Engineer: A phenylalanine stands out on this target, an anti-anti-sigma factor from Pigmentiphaga litoralis. It sits in a loop beside a groove lined with small and aliphatic side chains, an obvious place for a binder to gain hydrophobic contact. Here are the sequences.
Target: MTRAAGDAERIQIVGDLTLANAIDWVARLQHAMHRVNVLTVDLSGITCIDAAGIQVLAVARREATARGRSLIFDAHSPAVLEAFRLLGVDPQLQGAVFARVRRDAG
Starting design, a 78-residue minibinder: SRERRELIERIEEAVEENEESRDEFREYKEEALRRLEGLSREEAEREAERLAEEYLRRRPGSLGSWMFRLWLLVVYFL

The predicted pose of the binder on its target:
Amino acid sequence: MTRAAGDAERIQIVGDLTLANAIDWVARLQHAMHRVNVLTVDLSGITCIDAAGIQVLAVARREATARGRSLIFDAHSPAVLEAFRLLGVDPQLQGAVFARVRRDAG
Amino acid sequence: SRERRELIERIEEAVEENEESRDEFREYKEEALRRLEGLSREEAEREAERLAEEYLRRRPGSLGSWMFRLWLLVVYFL
């Protein structure tokens, strides 16, 4: 088993995690997970999150599970807690997330 | 929504600008469109989830794989 130069890293998401910046965060989380075996994503700075933002976190969760990497979502902001509560998803997003996040336009 | 379509376009543009992921993304997208063609919404969602997990197993870690999985989720779930 080959380990990266750092074994652990903490990355904070500040501001919006939404459709508008989901692609940037996918890239940043992918790079962070590539660098370390333990990644903590600090959710305390998130002021607004939508379905796309939750899917970004879910993509990261599935990747960590598939690779046997440790991924921790931490310090969930009020906006994140409310969104997770409304969608009925686990705070670590370990359950089935994709089917629960639906299009609003019917 | 307009925002959803904008995100889809931005994902596709970002991938096209990255030579390393460009061909990989196009291949996955073509396969997804083929497999999901003609399915009901509920069927397409189940198949898209299976496809996302299948590609994760084939190409873990690559930026193209993460982008494709986000693309699938935006297209078929959002």
């Amino acid at each position: 088993m080959t380990r990266a130069a750092g074994d652990a890293e903490r990355i904070q998401i500040v501001g919006d995690l939404t459709l508008a910046n989901a692609i940037d965060w996918v890239a940043r989380l992918q790079h962070a997970m590539h660098r370390v075996n333990v990644l903590t994503v600090d959710l305390s700075g998130i002021t607004c999150i939508d379905a796309a933002g939750i899917q970004v976190l879910a993509v990261a969760r599935r990747e960590a599970t598939a690779r046997g990497r440790s991924l921790i979502f931490d310090a969930h902001s009020p906006a994140v807690l409310e969104a997770f509560r409304l969608l009925g998803v686990d705070p670590q997003l370990q359950g089935a997330v994709f089917a629960r996040v639906r299009r609003d336009a019917g | 929504s307009r925002e959803r379509r904008e995100l889809i376009e931005r994902i596709e543009e970002a991938v096209e600008e990255n030579e390393e992921s460009r061909d990989e993304f196009r291949e996955y997208k073509e396969e997804a469109l083929r497999r999901l063609e003609g399915l009901s919404r509920e069927e397409a969602e189940r198949e898209a989830e299976r496809l996302a997990e299948e590609y994760l197993r084939r190409r873990p870690g690559s930026l193209g794989s993460w982008m494709f999985r986000l693309w699938l989720l935006v297209v078929y779930f959002l």

Analyst: That phenylalanine is F98. None of what follows has been tested at the bench: structures and effects alike are computed predictions. In the starting model, the binder's E49, L73 and F77 pack on the target's F98. Helix 4 also carries W66, M67 and L70 across the target's helices, while helix 1 places L7 and I11 near I23. Each mutation is judged against the incumbent, the best design so far.

Engineer: Begin with L70W. What does L70 do?

Analyst: L70, on helix 4, packs on the target's A22 and V26. L70W scores far below the incumbent, so the starting design stays. The model gives no reliable placement for W70, so there are no new contacts to read. The likely problem is size: an indole is a lot to fit beside a small alanine.

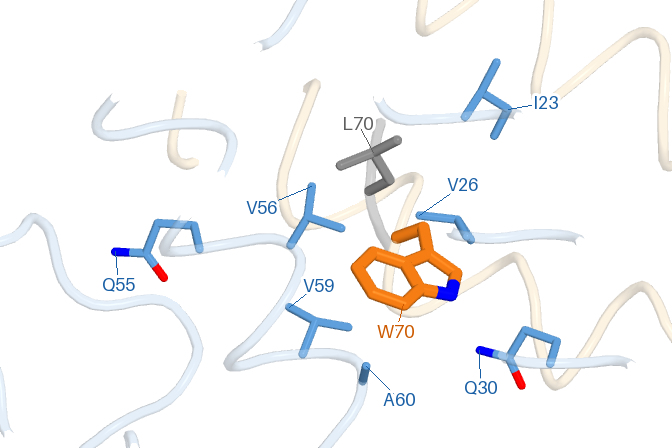
L70W in close-up, with the old side chain in gray, the new one in orange and the target's I23, V26, Q30, Q55, V56, V59 and A60 in blue. Dashes in these pictures mark polar contacts in a single prediction; the text goes by what most predictions agree on, which may be fewer bonds.

Engineer: W66I is next, also on helix 4. What is at stake?

Analyst: W66 has the broadest contact of any binder residue. It packs on the target's V26, L29, Q30, M33, V59, A60 and E63, and hydrogen-bonds to E63. W66I is predicted to bind much more weakly, and the incumbent is unchanged. I66 can't be placed with confidence. Isoleucine is smaller and its side chain cannot hydrogen-bond, which probably accounts for much of the loss.

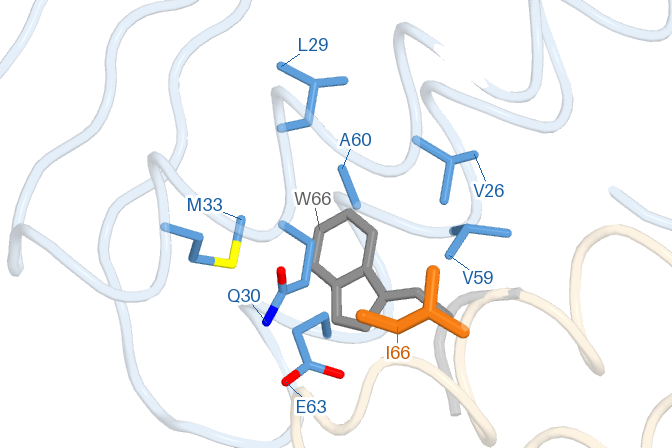
W66I laid onto the earlier design's pose, with the target's V26, L29, Q30, M33, V59, A60 and E63.

Engineer: And W66L, a differently shaped aliphatic at the same position?

Analyst: The same contacts are at risk. W66L is computed to be strongly unfavorable, and the starting design remains the incumbent. Again the pose is unreliable. Leucine shares isoleucine's two shortcomings, so the branching of the side chain seems to matter less than losing the tryptophan.

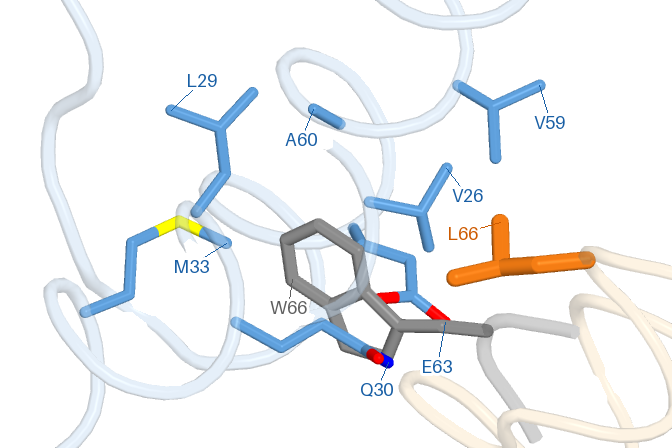
W66L in close-up, with the target's V26, L29, Q30, M33, V59, A60 and E63.

Engineer: Now the C-terminal end, L78Q. What does the leucine touch?

Analyst: L78 packs on the target's A51 and A52. L78Q scores below the incumbent, and is set aside. Q78 makes only slight contact with A51 and R103, and L56 loses its packing on R62 and E63. A polar amide is probably a poor replacement for leucine against two alanines.

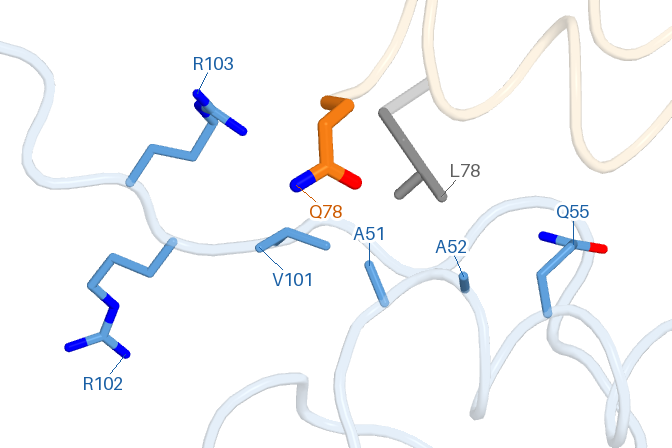
L78Q in close-up, with the target's A51, A52, Q55, V101, R102 and R103.

Engineer: L78F keeps that position hydrophobic but makes it larger. Does it fare differently?

Analyst: It starts from the same two alanines, and it too is expected to hurt; the incumbent holds. F78 still packs on A51 but no longer on A52, and W66 loses its hydrogen bond to E63. The ring may simply be too bulky here, though the contacts don't prove it.

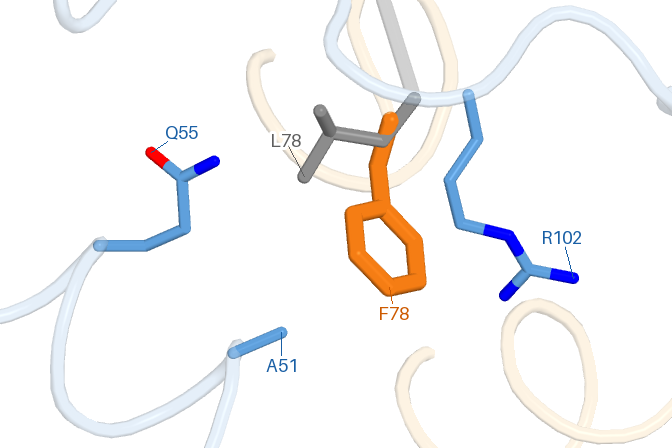
L78F, with the old binder laid onto the new pose and the target's A51, Q55 and R102 shown.

Engineer: On helix 1, consider A14V. Is A14 even in contact?

Analyst: Only slightly, with the target's I23. A14V is predicted to bind much more weakly, so the starting design stays in place. V14 does pack on I23, but R10 loses its hydrogen bond to the backbone of A20, and R69 its salt bridge with E63. The added bulk may disturb the fit nearby, costing more than one new hydrophobic contact returns.

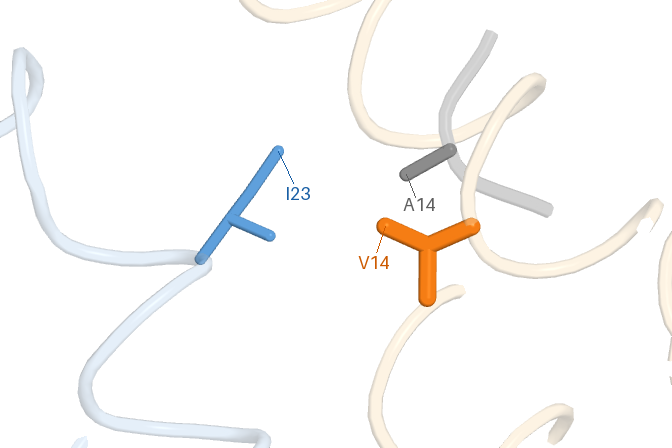
A14V in close-up, with the target's I23.

Engineer: R4K preserves the positive charge near the start of helix 1. What does R4 contribute?

Analyst: A faint contact with the target's L19. R4K scores below the incumbent and is not carried forward. K4 has no steady contact with the target. With so little touching before or after, the contacts don't explain the drop.

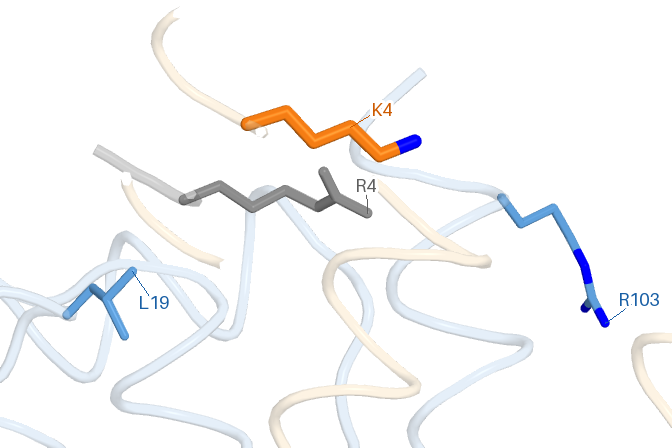
R4K in close-up, with the target's L19 and R103.

Engineer: S62P falls in the loop before helix 4. What does the serine do?

Analyst: S62 just grazes the target's Q30. S62P is computed to be unfavorable, leaving the incumbent as it was. P62 packs on Q30, and helix 3 gains contacts with F98 and R62. Yet the neighboring G61 loses its backbone hydrogen bond to Q30, P60 comes off R67, and I11 comes off I23. Proline's rigidity may be upsetting a loop that binds through its backbone.

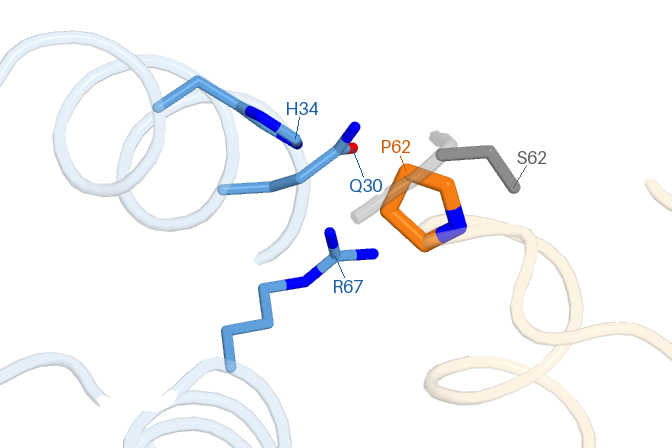
S62P in close-up, with the target's Q30, H34 and R67.

Engineer: Back to the target's phenylalanine: F77H.

Analyst: F77, near the end of helix 4, packs on F98. F77H scores far below the incumbent, which is kept. No trustworthy pose emerges for H77. Histidine is still aromatic, but it is more polar than phenylalanine, a likely handicap against F98.

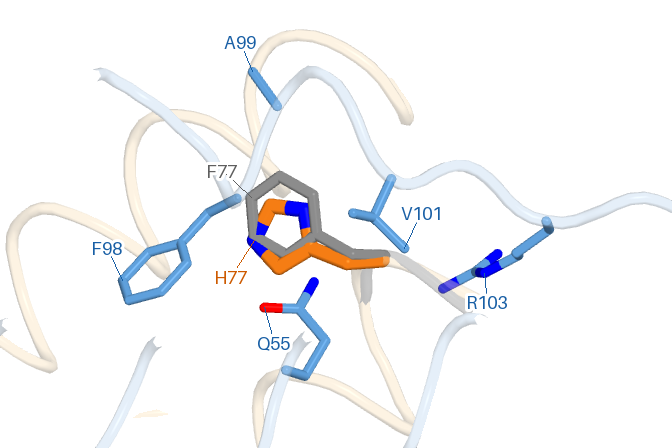
F77H laid onto the earlier design's pose, with the target's Q55, F98, A99, V101 and R103.

Engineer: E49Y would put an aromatic ring near F98 from helix 3. What is the glutamate doing there?

Analyst: E49 packs on the target's F98, with the positively charged R62 in the same region. E49Y is predicted to bind far more weakly, and is dropped. Y49 has no dependable placement. Losing a negative charge near R62 is a plausible cause.

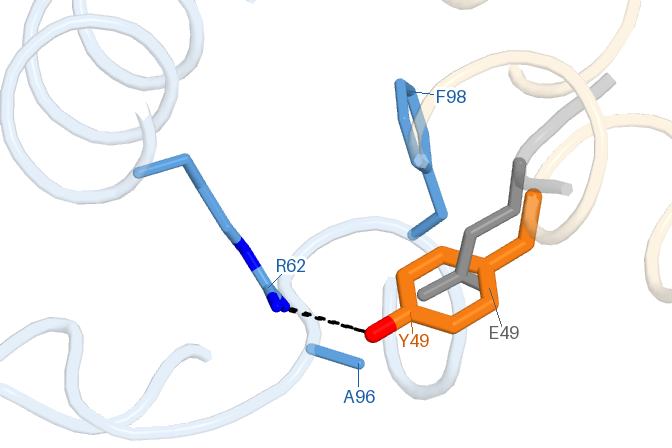
E49Y in close-up, with the target's R62, A96 and F98.

Engineer: Then E49I, which is smaller and purely hydrophobic?

Analyst: The glutamate's contact with F98 is again what changes. E49I is expected to hurt badly, so the starting design still leads. I49 isn't placed reliably either. Isoleucine and tyrosine differ in size and aromaticity but both lack the negative charge, which makes the charge the simplest shared explanation.

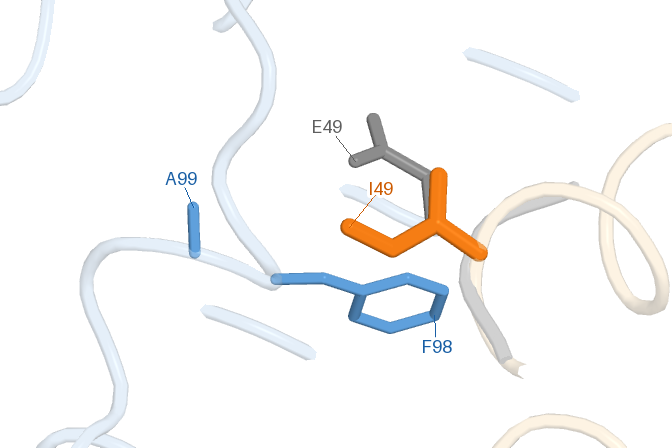
E49I in close-up, with the target's F98 and A99.

Engineer: F77N returns to the end of helix 4, with a short amide.

Analyst: Once more it is F77's packing on F98 that is replaced. F77N scores far below the incumbent, and nothing is carried forward. N77 has no confident position. Asparagine is both smaller and more polar, so it probably offers F98 little hydrophobic surface.

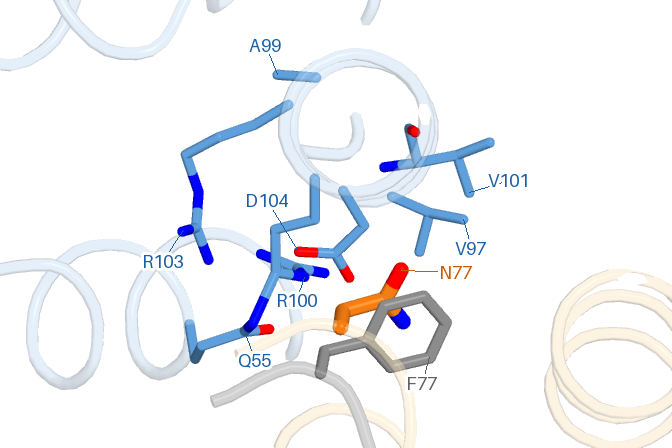
F77N in close-up, with the target's Q55, V97, A99, R100, V101, R103 and D104.

Engineer: Y76W is beside it. What does Y76 touch?

Analyst: Nothing steadily on the target. Y76W scores above the incumbent and becomes the new one. W76 makes no steady contact either. Elsewhere, E45 and A48 now pack on F98 and E49 on A96, while R69 loses its salt bridge with E63. The benefit must be indirect, and the contacts don't show how it arises.

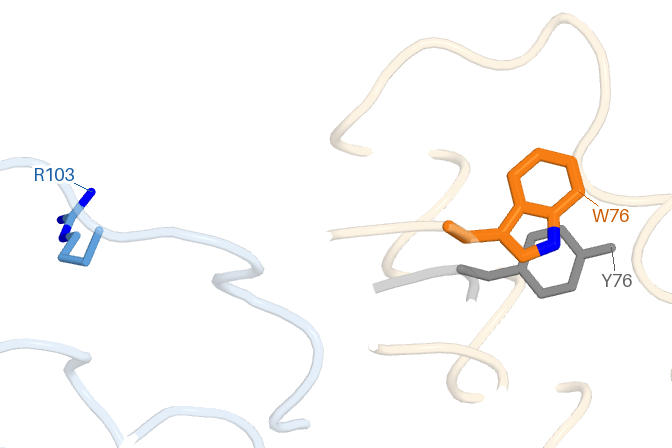
Y76W in close-up, with the target's R103.

Engineer: With Y76W carried forward, try L70F. Where is L70 now?

Analyst: In this incumbent it packs on the target's A22, I23, V26 and A52. L70F is predicted to bind more weakly, so Y76W remains the incumbent. F70 reaches A22, V26, Q55 and V56, but E49 loses its packing on A96 and its hydrogen bonds to the backbone of V97 and F98. As with tryptophan, a ring may be too large for this spot.

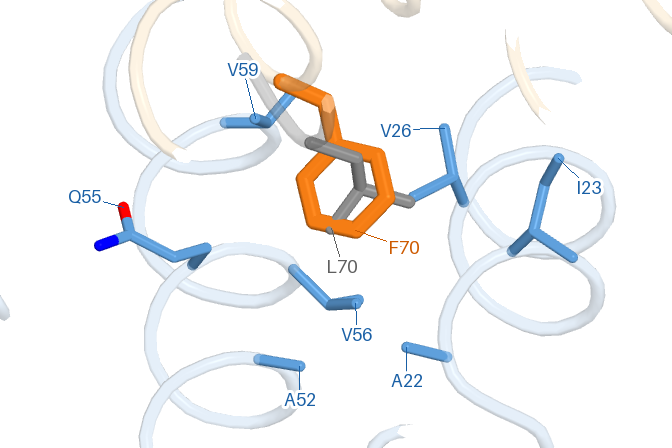
L70F in close-up, with the target's A22, I23, V26, A52, Q55, V56 and V59.

Engineer: L73F also swaps leucine for phenylalanine, one turn further along helix 4. What does L73 contact?

Analyst: The target's A51, A52, Q55 and V101. L73F is computed to be favorable, and Y76W/L73F becomes the incumbent. F73 keeps the first three contacts and exchanges V101 for F98. An aromatic ring against F98 is a reasonable explanation, though smaller contacts shift elsewhere too.

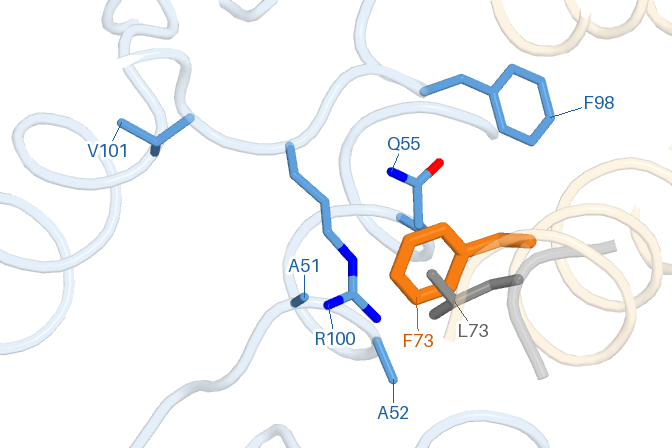
L73F in close-up, with the target's A51, A52, Q55, F98, R100 and V101.

Engineer: Now L7N, on helix 1, in that background.

Analyst: L7 packs on the target's L19 and I23. L7N scores far below the incumbent, so Y76W/L73F stands. N7 still touches L19 but loses I23. A polar amide is likely a poor partner for two aliphatic side chains.

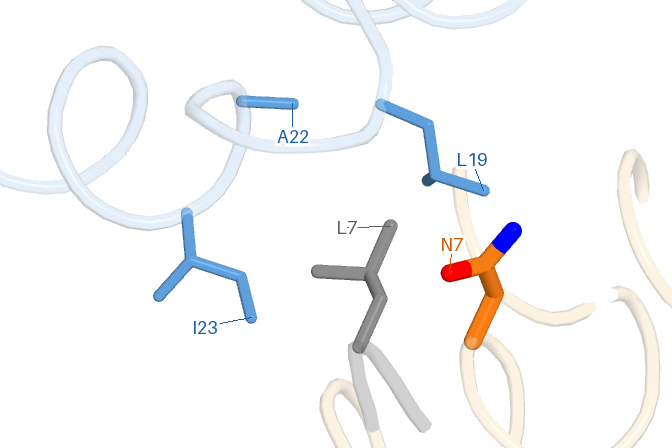
L7N in close-up, with the target's L19, A22 and I23.

Engineer: S62T revisits the loop with a gentler change than proline.

Analyst: S62 has its slight contact with Q30. S62T is predicted to be neutral, about level with the incumbent, and isn't adopted. T62 grazes Q30 in the same way. Threonine keeps the hydroxyl and adds little bulk, which fits the lack of effect.

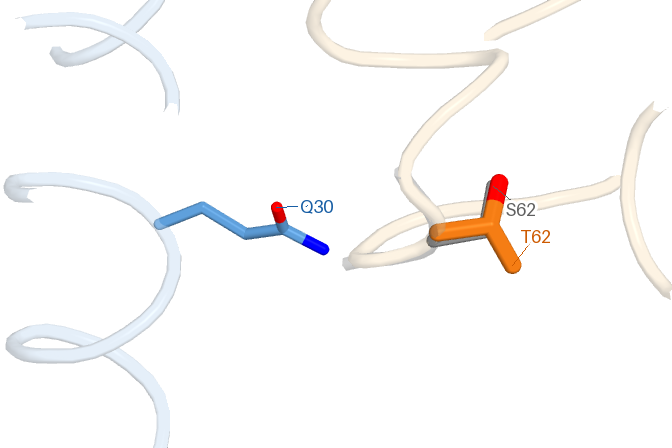
S62T in close-up, with the target's Q30.

Engineer: F77Q offers a longer amide than asparagine. Can it still reach F98?

Analyst: It can: F77 packs on F98, and so does Q77. Even so, F77Q is expected to hurt severely, and Y76W/L73F is retained. R69 loses its packing on F98, and L78 its packing on L19. Touching F98 is evidently not enough in the model; the polarity shared by histidine, asparagine and glutamine is the likely fault.

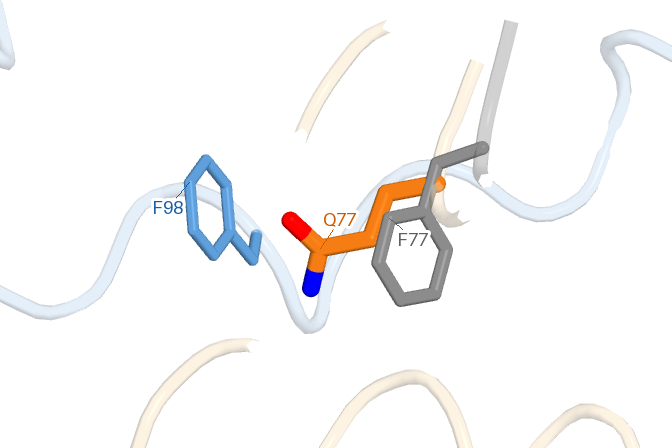
F77Q in close-up, with the target's F98.

Engineer: R69W replaces a charge with a large aromatic. What is R69 doing in this incumbent?

Analyst: It packs on the target's V59 and F98, but its positive charge lies close to that of R62. R69W scores above the incumbent and is carried forward. W69 packs on V59, R62 and F98 and hydrogen-bonds to Q55. Removing the like charge while adding aromatic surface probably explains the gain.

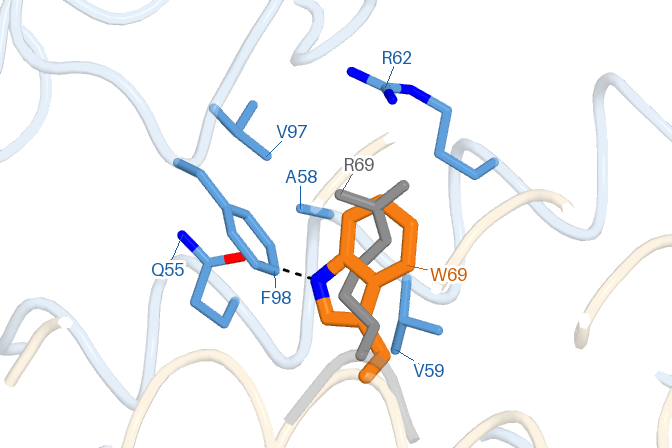
R69W in close-up, with the target's Q55, A58, V59, R62, V97 and F98.

Engineer: That completes the series. Which design leads?

Analyst: Y76W/L73F/R69W, which is predicted to be far better than the starting design.
Final design: SRERRELIERIEEAVEENEESRDEFREYKEEALRRLEGLSREEAEREAERLAEEYLRRRPGSLGSWMFWLWLFVVWFL

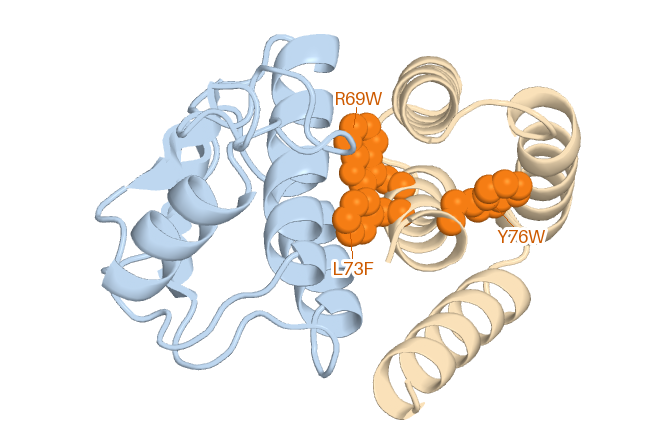
The whole final complex, with the target in pale blue, the binder in pale orange and the side chains that differ from the start as orange spheres.

Engineer: What, then, does this target want from a binder?

Analyst: The predictions favor hydrophobic and aromatic surface around F98. Phenylalanine suits positions 73 and 77, and tryptophan suits 69, where an arginine sits too near R62. At 77, all three polar replacements score far lower, even the one that still touches F98. Position 66 calls for tryptophan, with its broad packing and its hydrogen bond to E63.

Size matters as much as polarity. Leucine is preferred at 70, where both larger aromatics score lower, and at 78, where neither glutamine nor phenylalanine serves as well. Position 7 wants an aliphatic side chain for L19 and I23, and alanine at 14 should not grow to valine. At 49, keep the glutamate: in the final model it pairs with R62 and hydrogen-bonds to the backbone of V97 and F98. In the loop, avoid proline at 62, where serine and threonine are equivalent.

Two results carry a rule but no clear reason: tryptophan at 76 helps without touching the target, and arginine at 4 is preferred over lysine.